Biochemist: The target is actin-depolymerizing factor 1 from Poaceae, the grass family, possibly as a single domain. ADF proteins bind actin and help turn its filaments over.
Target sequence: MSNSASGMAVCDECKLKFLELKAKRSFRFIVFKINEKVQQVVVDRLGQPGESYDDFTACLPADECRYAVFDFDFVTDENCQKSKIFFISWAPDTSRVRSKMLYASSKDRFKRELDGIQVELQATDPSEMSMDIVKSRAL
Biochemist: The binder is a nanobody, and both chains are numbered sequentially.
Starting binder sequence: EVQLVESGGGLVQAGESLRLSCAASGSLSIYDIMGWYRQPPGKQREGVAAITSEGAIWYAESVKGRFAISKANAKNTVYLQMNSLRPEDTAVYYCKVRIDLFSYWGQGTQVTVSS

The two are predicted to dock like this:
Amino acid sequence: MSNSASGMAVCDECKLKFLELKAKRSFRFIVFKINEKVQQVVVDRLGQPGESYDDFTACLPADECRYAVFDFDFVTDENCQKSKIFFISWAPDTSRVRSKMLYASSKDRFKRELDGIQVELQATDPSEMSMDIVKSRAL
Amino acid sequence: EVQLVESGGGLVQAGESLRLSCAASGSLSIYDIMGWYRQPPGKQREGVAAITSEGAIWYAESVKGRFAISKANAKNTVYLQMNSLRPEDTAVYYCKVRIDLFSYWGQGTQVTVSS
């Protein structure tokens, strides 16, 4: 496992599942959480290729923080099909401040383990990761 | 310290317009996203509109075409233009801004729409 002076360590499964998403498109999204008992970022949920963005947002806890990656397929204004991998930090307003601080301080270490992230998004409520906002960041 | 002051609420009749203002204590450029939320009587707070620092905008379906969010960086103010108001738009309206993973809220301003 990777160890550094800052942020939570990253469980190897996180990197392996992300590589499967990136190289094989085996998952539409991956949800991660910090497991404080083992002080590591771990996989929480794997999104199947047929699941939608709405399915993804519905699986995020209303009062707990998460990280996620989502493989977005979209069409540009020029009718070009494109795909971008988003990194998403979910920190709902109802989550504990200590948890928000932990996720904020661990984010950069975790992102460095995920080679190929193209866009980053942060959200504290569902409106901040609406499809309109997501598409604006992708284009 | 982030402070937000909403103004512009009041009592109006259905079909009329109101413009809400949210004055921020600091530069709007420090916020990743700014938005308006409302809490109707006896219901939970719900999102109304949001605008990112880059100008991307989102609206709740119930207000699309009637409400418009905007910002004036020179005045450190976020606006919500509310046209064609309906009785179901009655609520306390709140301004919210976000820096990284932390949100800051105003105290709210009451909007009441009579039929």
């Amino acid at each position: 496992m990777s160890n550094s002076a800052s942020g939570m360590a990253v469980c190897d499964e996180c990197k392996l599942k992300f590589l499967e998403l990136k190289a094989k498109r085996s998952f539409r999204f991956i949800v991660f959480k910090i497991n404080e008992k083992v002080q590591q970022v771990v996989v929480d949920r794997l999104g199947q290729p047929g699941e939608s963005y709405d399915d993804f947002t519905a699986c995020l806890p209303a009062d707990e923080c998460r990280y996620a990656v989502f493989d977005f397929d979209f069409v540009t204004d020029e009718n070009c099909q494109k795909s971008k991998i988003f990194f998403i930090s979910w920190a709902p307003d109802t989550s504990r401040v200590r948890s928000k601080m932990l996720y904020a301080s661990s984010k950069d270490r975790f992102k460095r383990e995920l080679d190929g992230i193209q866009v980053e998004l942060q959200a504290t409520d569902p409106s901040e990761m609406s499809m309109d906002i997501v598409k604006s960041r992708a284009l | 310290e982030v402070q937000l002051v909403e103004s512009g609420g009041g009592l109006v009749q259905a079909g009329e317009s109101l413009r809400l203002s949210c004055a921020a204590s600091g530069s709007l450029s420090i916020y990743d996203i700014m938005g308006w939320y409302r809490q109707p009587p006896g219901k939970q707070r719900e999102g109304v509109a949001a605008i990112t620092s880059e100008g991307a905008i989102w609206y709740a379906e119930s207000v699309k075409g009637r409400f418009a969010i905007s910002k004036a960086n020179a005045k450190n103010t976020v606006y919500l233009q509310m046209n064609s108001l309906r009785p179901e738009d009655t609520a306390v309206y709140y301004c919210k801004v976000r820096i990284d993973l932390f949100s800051y809220w105003g105290q709210g301003t009451q909007v009441t729409v009579s039929s």
Biochemist: How does it sit?

Structural biologist: First, a caution: every structure here, and every gain, loss or tie in binding, is a computer's estimate, not a laboratory measurement. In the model, CDR3 does most of the work. Binder K96 forms salt bridges with target D93, D125 and E128, while binder R98 reaches target Q122 and E128. Binder L101 nestles among target S89, A91, Y103, A104 and Q122, and binder F102 rests against target K100 and M101. Binder W58, in CDR2, covers target S127, S130 and I133.

Biochemist: Step one combines A56T/R98K/L101Q. Could the trio give the binder a tighter hold on the target?

Structural biologist: In the template, A56 only grazes target I133 and S136, R98 hydrogen-bonds to Q122 and pairs with E128, and L101 fills its nonpolar niche. The prediction is a much looser hold, so the template stays. The model finds no dependable placement for the variant, so new contacts can't be read. Polar Q101 may suit the niche poorly, but the three substitutions can't be separated.

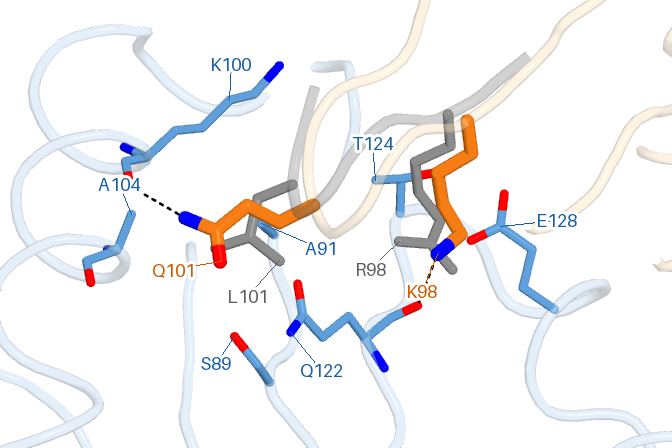
L101Q and R98K beside target S89, A91, K100, A104, Q122, T124 and E128, with old side chains gray, new ones orange and the target blue. The close-ups each come from a single predicted structure, whose polar contacts are dashed; only those that persist from model to model count as bonds in the text.

Biochemist: Step two is I57Y, in CDR2. Predict its consequence for target engagement.

Structural biologist: I57 has only marginal contact with target D132 and I133. Engagement is predicted to be far weaker, and the template is kept. The binding pose becomes unreliable. The added bulk of tyrosine may be hard to accommodate, though such slight contacts don't explain so large a loss.

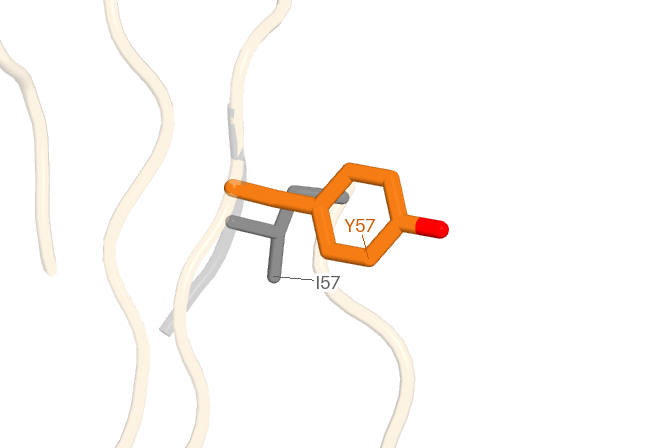
I57Y in close-up, with no target residue near enough to be drawn.

Biochemist: Step three is I33F, in CDR1. How is the thermodynamic favourability of binding affected?

Structural biologist: I33 lies against target E128. Favourability is predicted to go down, plainly but not drastically, so I33 remains. F33 still lies against E128, and binder S103 even gains contact with target T124. The contacts therefore don't explain the loss; a poorer fit for the larger ring is only a guess.

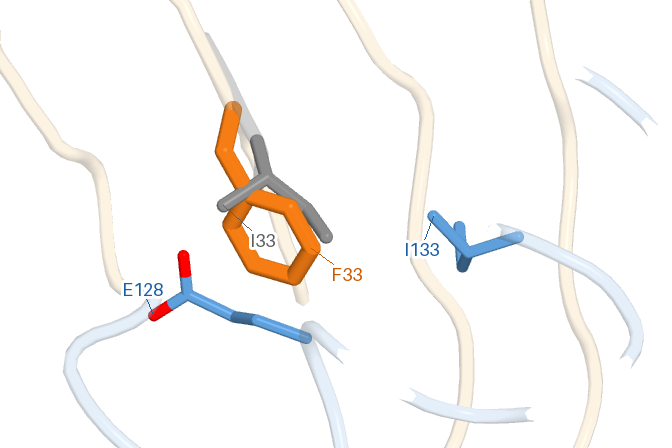
I33F beside target E128 and I133.

Biochemist: Step four is K96Y, at the start of CDR3. Would this variant outcompete the template?

Structural biologist: K96 has salt bridges with target D93, D125 and E128, plus a hydrogen bond to T124. The variant is predicted to lose by a wide margin, and K96 stays. Its pose can't be trusted. The likely reason is charge: tyrosine has no positive charge to offer three acidic residues.

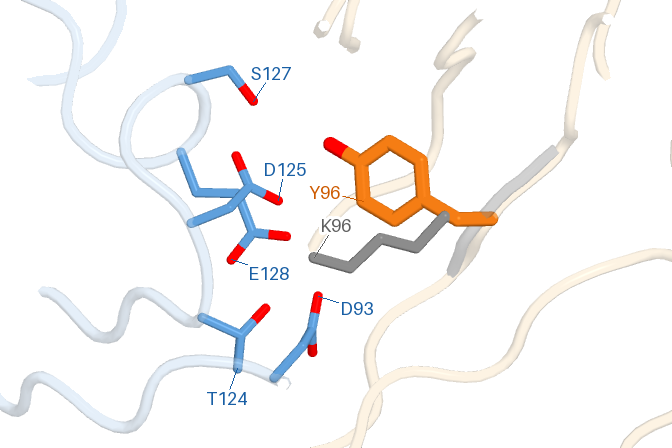
K96Y, laid onto the earlier design's pose, near target D93, T124, D125, S127 and E128.

Biochemist: Step five is S103R, late in CDR3. Does binding to the target drop?

Structural biologist: S103 hydrogen-bonds to target D93 and T124. Binding is predicted to drop, clearly though not hugely, so the serine stays. The pose shifts. R103 gains hydrogen bonds to Q122 and T124 and a salt bridge with E128, but K96 loses its salt bridge with D93 and R98 loses its contacts with Q122. R98 also ends up near target R137, a like charge. The new arginine seems to displace good contacts rather than add to them.

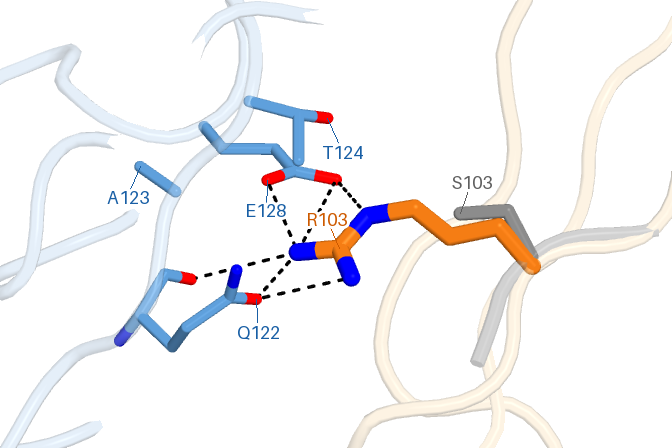
S103R near target Q122, A123, T124 and E128, with the old binder laid onto the new pose.

Biochemist: Step six pairs T52S/S103H. Could that tighten the hold?

Structural biologist: T52 touches target I133, and S103 hydrogen-bonds to D93 and T124. A much looser hold is predicted, and neither substitution is carried forward. With no settled pose, there are no new contacts to compare. Serine lacks threonine's methyl group and histidine is bulkier than serine, but the pair can't show which matters.

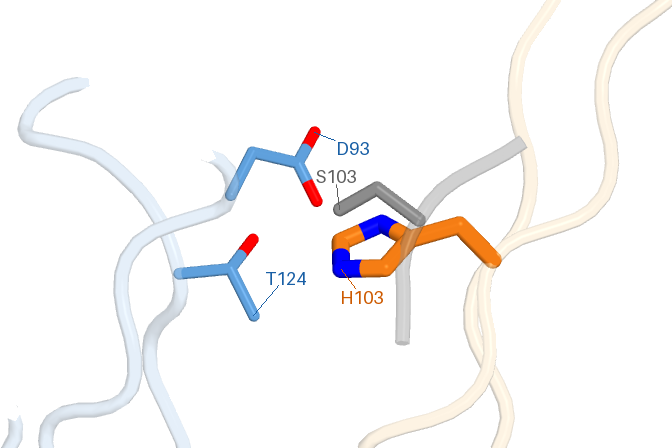
S103H beside target D93 and T124.

Biochemist: Step seven pairs I33N/S103G. What is the likely consequence for engagement?

Structural biologist: I33 lies against target E128, and S103 bonds to D93 and T124. Engagement is predicted to be stronger, so both substitutions enter the template. N33 now hydrogen-bonds to E128, while G103 keeps only faint contact with D93, K100 and T124. Elsewhere, W58 gains a hydrogen bond to S130 and K64 a salt bridge with D132, though T52 leaves I133. A polar amide facing E128 probably helps, but the pair shares the credit.

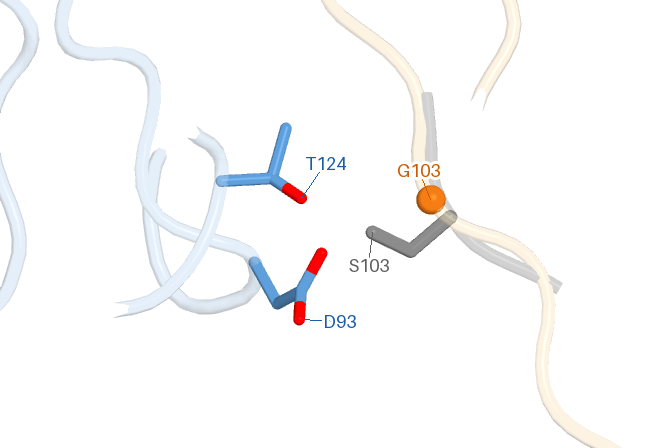
S103G beside target D93 and T124.

Biochemist: Step eight is A56Y/R98K/F102E. How does it affect the favourability of binding?

Structural biologist: A56 just reaches target S136, R98 holds Q122 and E128, and F102 covers K100 and M101. Favourability is predicted to fall sharply, and the template is unchanged. The modelled complex isn't reliable enough to show replacement contacts. E102 gives up an aromatic surface that lay against M101, one possible cause among three.

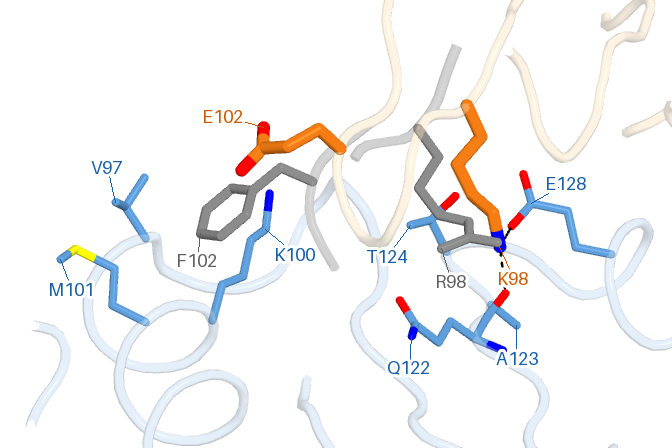
R98K and F102E near target V97, K100, M101, Q122, A123, T124 and E128.

Biochemist: Step nine is R98Y/L101I. Would it outcompete the template?

Structural biologist: R98 bonds to target Q122 and pairs with E128. L101 sits among S89, A91, Y103, A104 and Q122, and its backbone bonds to K100. The variant is predicted to lose badly, so R98 and L101 stay. No pose stands out as credible. Tyrosine can't replace arginine's charge beside E128, and isoleucine is shaped differently from leucine; either could contribute.

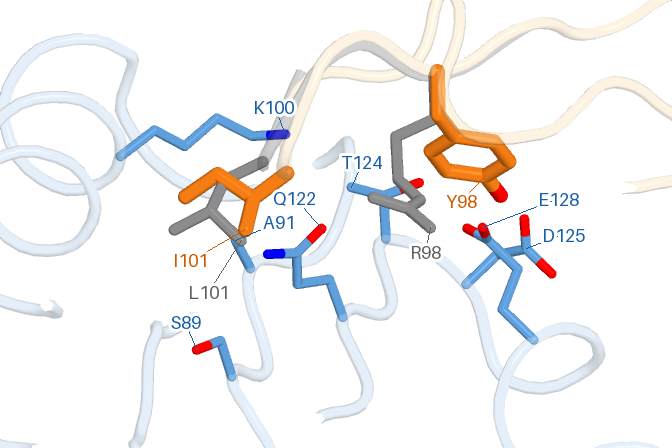
L101I and R98Y, laid onto the earlier design's pose, near target S89, A91, K100, Q122, T124, D125 and E128.

Biochemist: Step ten is G103P. Does binding drop?

Structural biologist: G103 has only faint contact with target D93, K100 and T124. Binding is predicted to drop steeply, and G103 stays. The variant's placement is too uncertain to interpret. Proline is far more rigid than glycine, so the loop may no longer adopt the shape it needs.

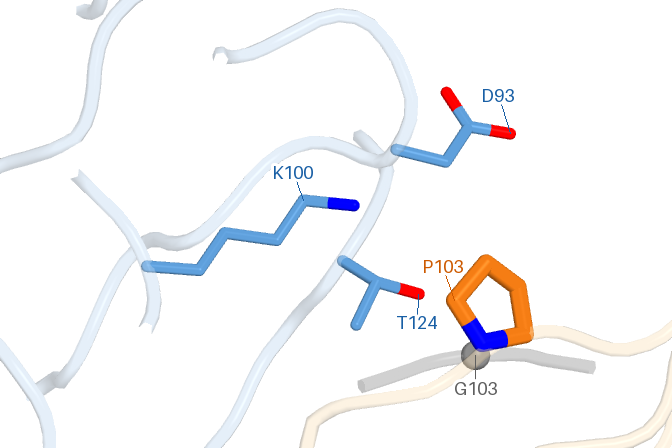
G103P near target D93, K100 and T124.

Biochemist: Step eleven is R98Q/F102Q/G103Y. Could these together give a tighter hold?

Structural biologist: R98 engages target Q122, T124 and E128, F102 covers K100 and M101, and G103 makes faint contacts. A far looser hold is predicted, and all three are dropped. The interface can't be modelled with confidence. The set removes a charge and an aromatic ring while adding bulk at 103, so no single cause can be named.

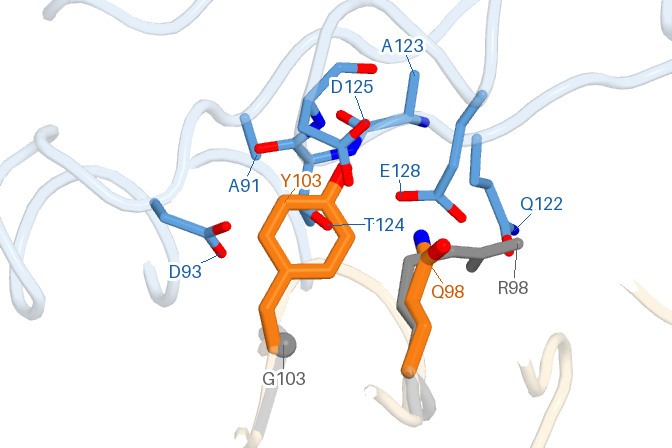
R98Q and G103Y, laid onto the earlier design's pose, near target A91, D93, Q122, A123, T124, D125 and E128.

Biochemist: Step twelve is R98S alone. Predict its effect on engagement.

Structural biologist: R98 hydrogen-bonds to target Q122 and forms a salt bridge with E128. Engagement is predicted to be stronger, so S98 joins the template. That is surprising, because S98 only brushes T124 and E128. Around it, N33 gains a hydrogen bond to the backbone of Q122, T52 returns to I133, and E54 meets R137. W58 loses its bond to S130, and L101 loses some contact. A smaller side chain may let its neighbours settle better, but the contacts don't prove it.

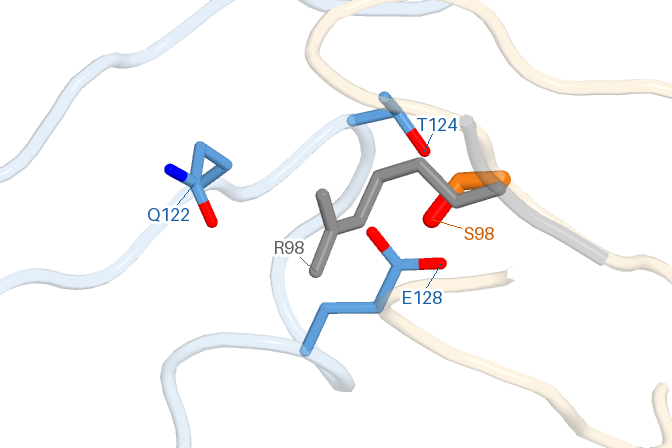
R98S beside target Q122, T124 and E128.

Biochemist: Step thirteen is D32Q, in CDR1. What happens to the favourability of binding?

Structural biologist: D32 makes only slight contact with target Q122. Favourability is predicted to go up, and Q32 is carried forward. Q32 now lies against Q122, L101 regains S89, and F102 adds V97. The cost is a salt bridge between binder D100 and target K107. Glutamine's longer, uncharged side chain probably suits polar Q122 better.

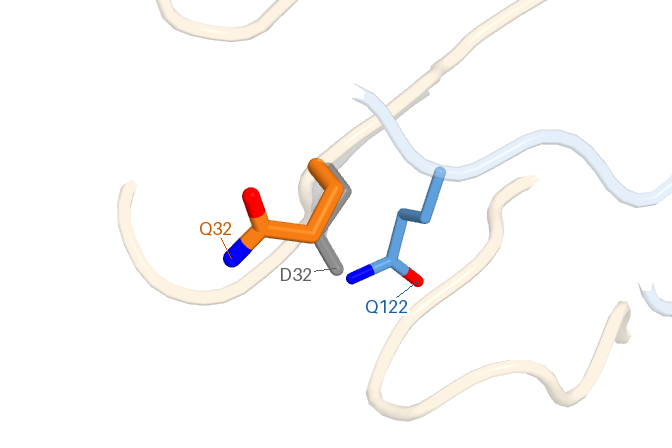
D32Q beside target Q122.

Biochemist: Step fourteen is S98E. Would it outcompete the template?

Structural biologist: S98 has light contact with target T124 and E128. The variant is predicted to lose heavily, so S98 stays. No trustworthy pose emerges. Glutamate would put a negative charge near E128, and repulsion is the likely problem.

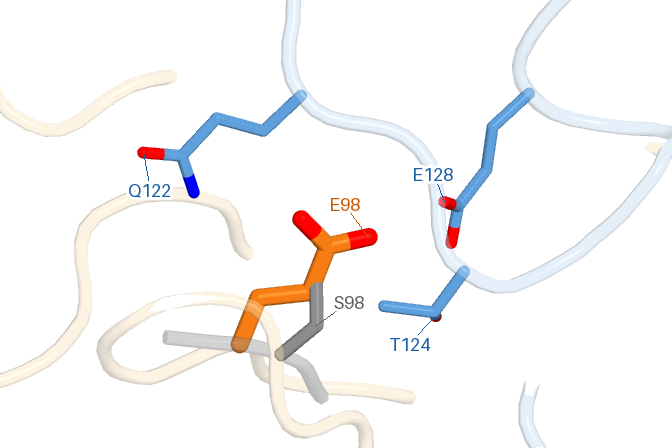
S98E near target Q122, T124 and E128.

Biochemist: Step fifteen is G55D/I99R/G103S. Does binding drop?

Structural biologist: G55 has no steady target contact, I99 skims target Q122, and G103 lightly meets D93 and T124. Binding is predicted to climb, and all three enter the template. D55 still has no steady contact, and R99 touches Q122 no more than I99 did. S103, however, hydrogen-bonds to D93 and lies against T124. Its restored hydroxyl may help, but the trio shares the credit.

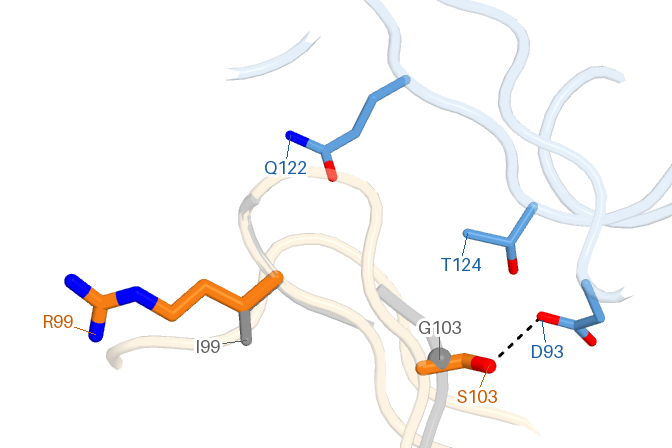
G103S and I99R near target D93, Q122 and T124.

Biochemist: Step sixteen swaps two neighbours, L101F/F102L. Could the hold become tighter?

Structural biologist: L101 fills the niche around target S89, A91, Y103, A104 and Q122, while F102 covers V97, K100 and M101. A looser hold is predicted, a plain loss, so the original order stays. F101 keeps much of the niche and adds K100 and K107, but loses Q122. L102 retains only slight contact with K100, and Q32 also leaves Q122. Leucine probably can't cover the surface that the larger phenylalanine did.

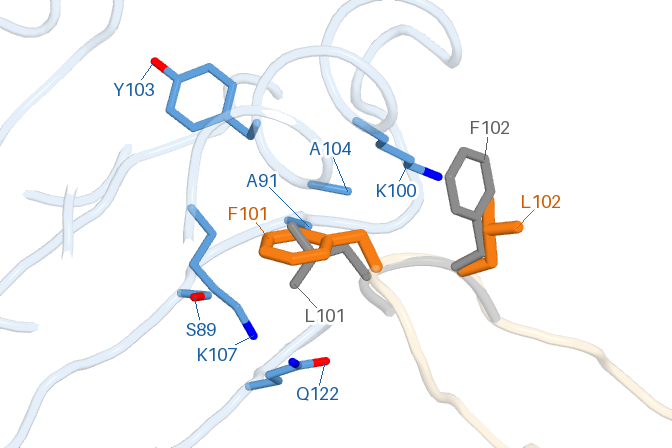
L101F and F102L near target S89, A91, K100, Y103, A104, K107 and Q122.

Biochemist: Step seventeen is N33S/K96R/F102A. Predict the consequence for engagement.

Structural biologist: N33 bonds to the backbone of target Q122 and lies against E128, K96 pairs with D93 and D125, and F102 covers V97, K100 and M101. Engagement is predicted to be far weaker, and the template stands. The model can't place the variant convincingly. Alanine loses most of phenylalanine's surface, whereas arginine keeps lysine's charge, so charge alone can't explain the result.

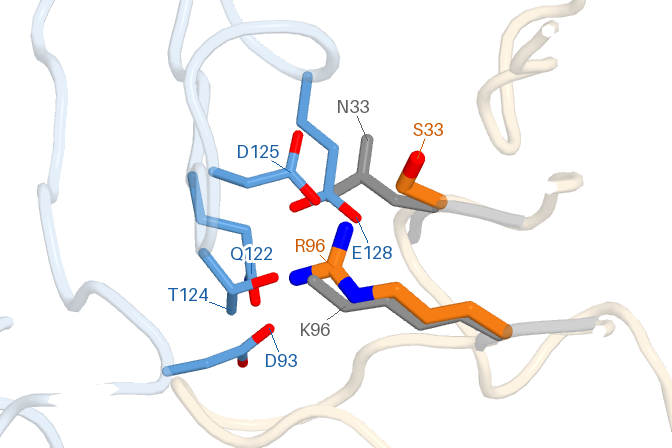
K96R and N33S, laid onto the earlier design's pose, near target D93, Q122, T124, D125 and E128.

Biochemist: Step eighteen is K96N. How does it affect favourability?

Structural biologist: K96 has salt bridges with target D93 and D125 and a hydrogen bond to T124. Favourability is predicted to go down sharply, and K96 stays. Again, the pose is unreliable. Asparagine is polar but uncharged, so it can't form those salt bridges.

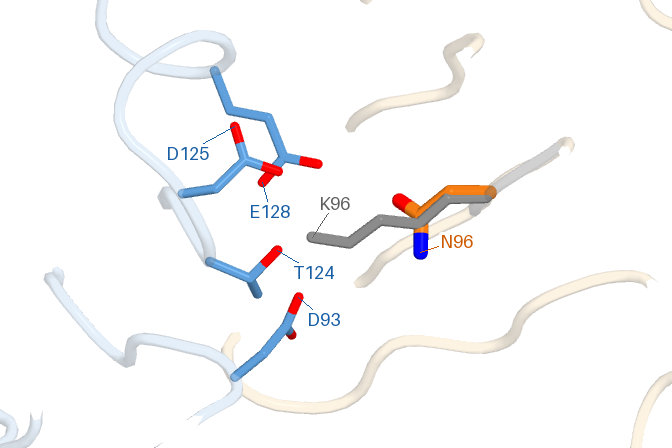
K96N, laid onto the earlier design's pose, near target D93, T124, D125 and E128.

Biochemist: Which design comes out on top?

Structural biologist: The step fifteen design, which carries D32Q/I33N/G55D/R98S/I99R relative to the start, with S103 restored. It is predicted to bind far more strongly than the starting design, through a confidently modelled interface.
Final binder sequence: EVQLVESGGGLVQAGESLRLSCAASGSLSIYQNMGWYRQPPGKQREGVAAITSEDAIWYAESVKGRFAISKANAKNTVYLQMNSLRPEDTAVYYCKVSRDLFSYWGQGTQVTVSS

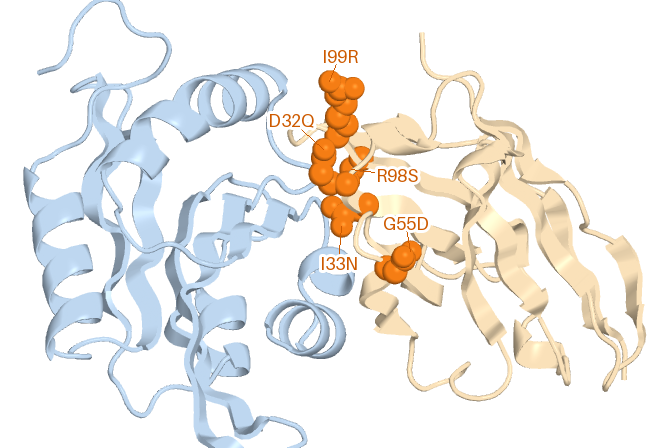
The whole final complex, with the target pale blue, the binder pale orange and side chains that differ from the start shown as orange spheres.

Biochemist: So what does this target want from a binder?

Structural biologist: The predictions favor a lysine at 96, facing the target's acidic D93 and D125. Tyrosine and asparagine each fail there alone, and arginine fails in company. Next to it, they favor leucine at 101 in the niche around S89, A91, Y103 and A104, and phenylalanine at 102 over V97, K100 and M101. Every change at those two positions came with others, so that advice is less certain.

Biochemist: And around Q122 and E128?

Structural biologist: Polar, uncharged side chains: glutamine at 32, supported on its own, and asparagine at 33, first tested alongside S103G. At 98, small, neutral serine is favored over arginine, and glutamate is one to avoid. At 103, serine and glycine both appear in improved designs, while arginine and proline lose on their own. In CDR2, tyrosine at 57 is best avoided. W58 over S127, S130 and I133, E54 with R137 and K64 with D132 also support the final model, but none of them was varied, so their importance is inferred from contacts alone.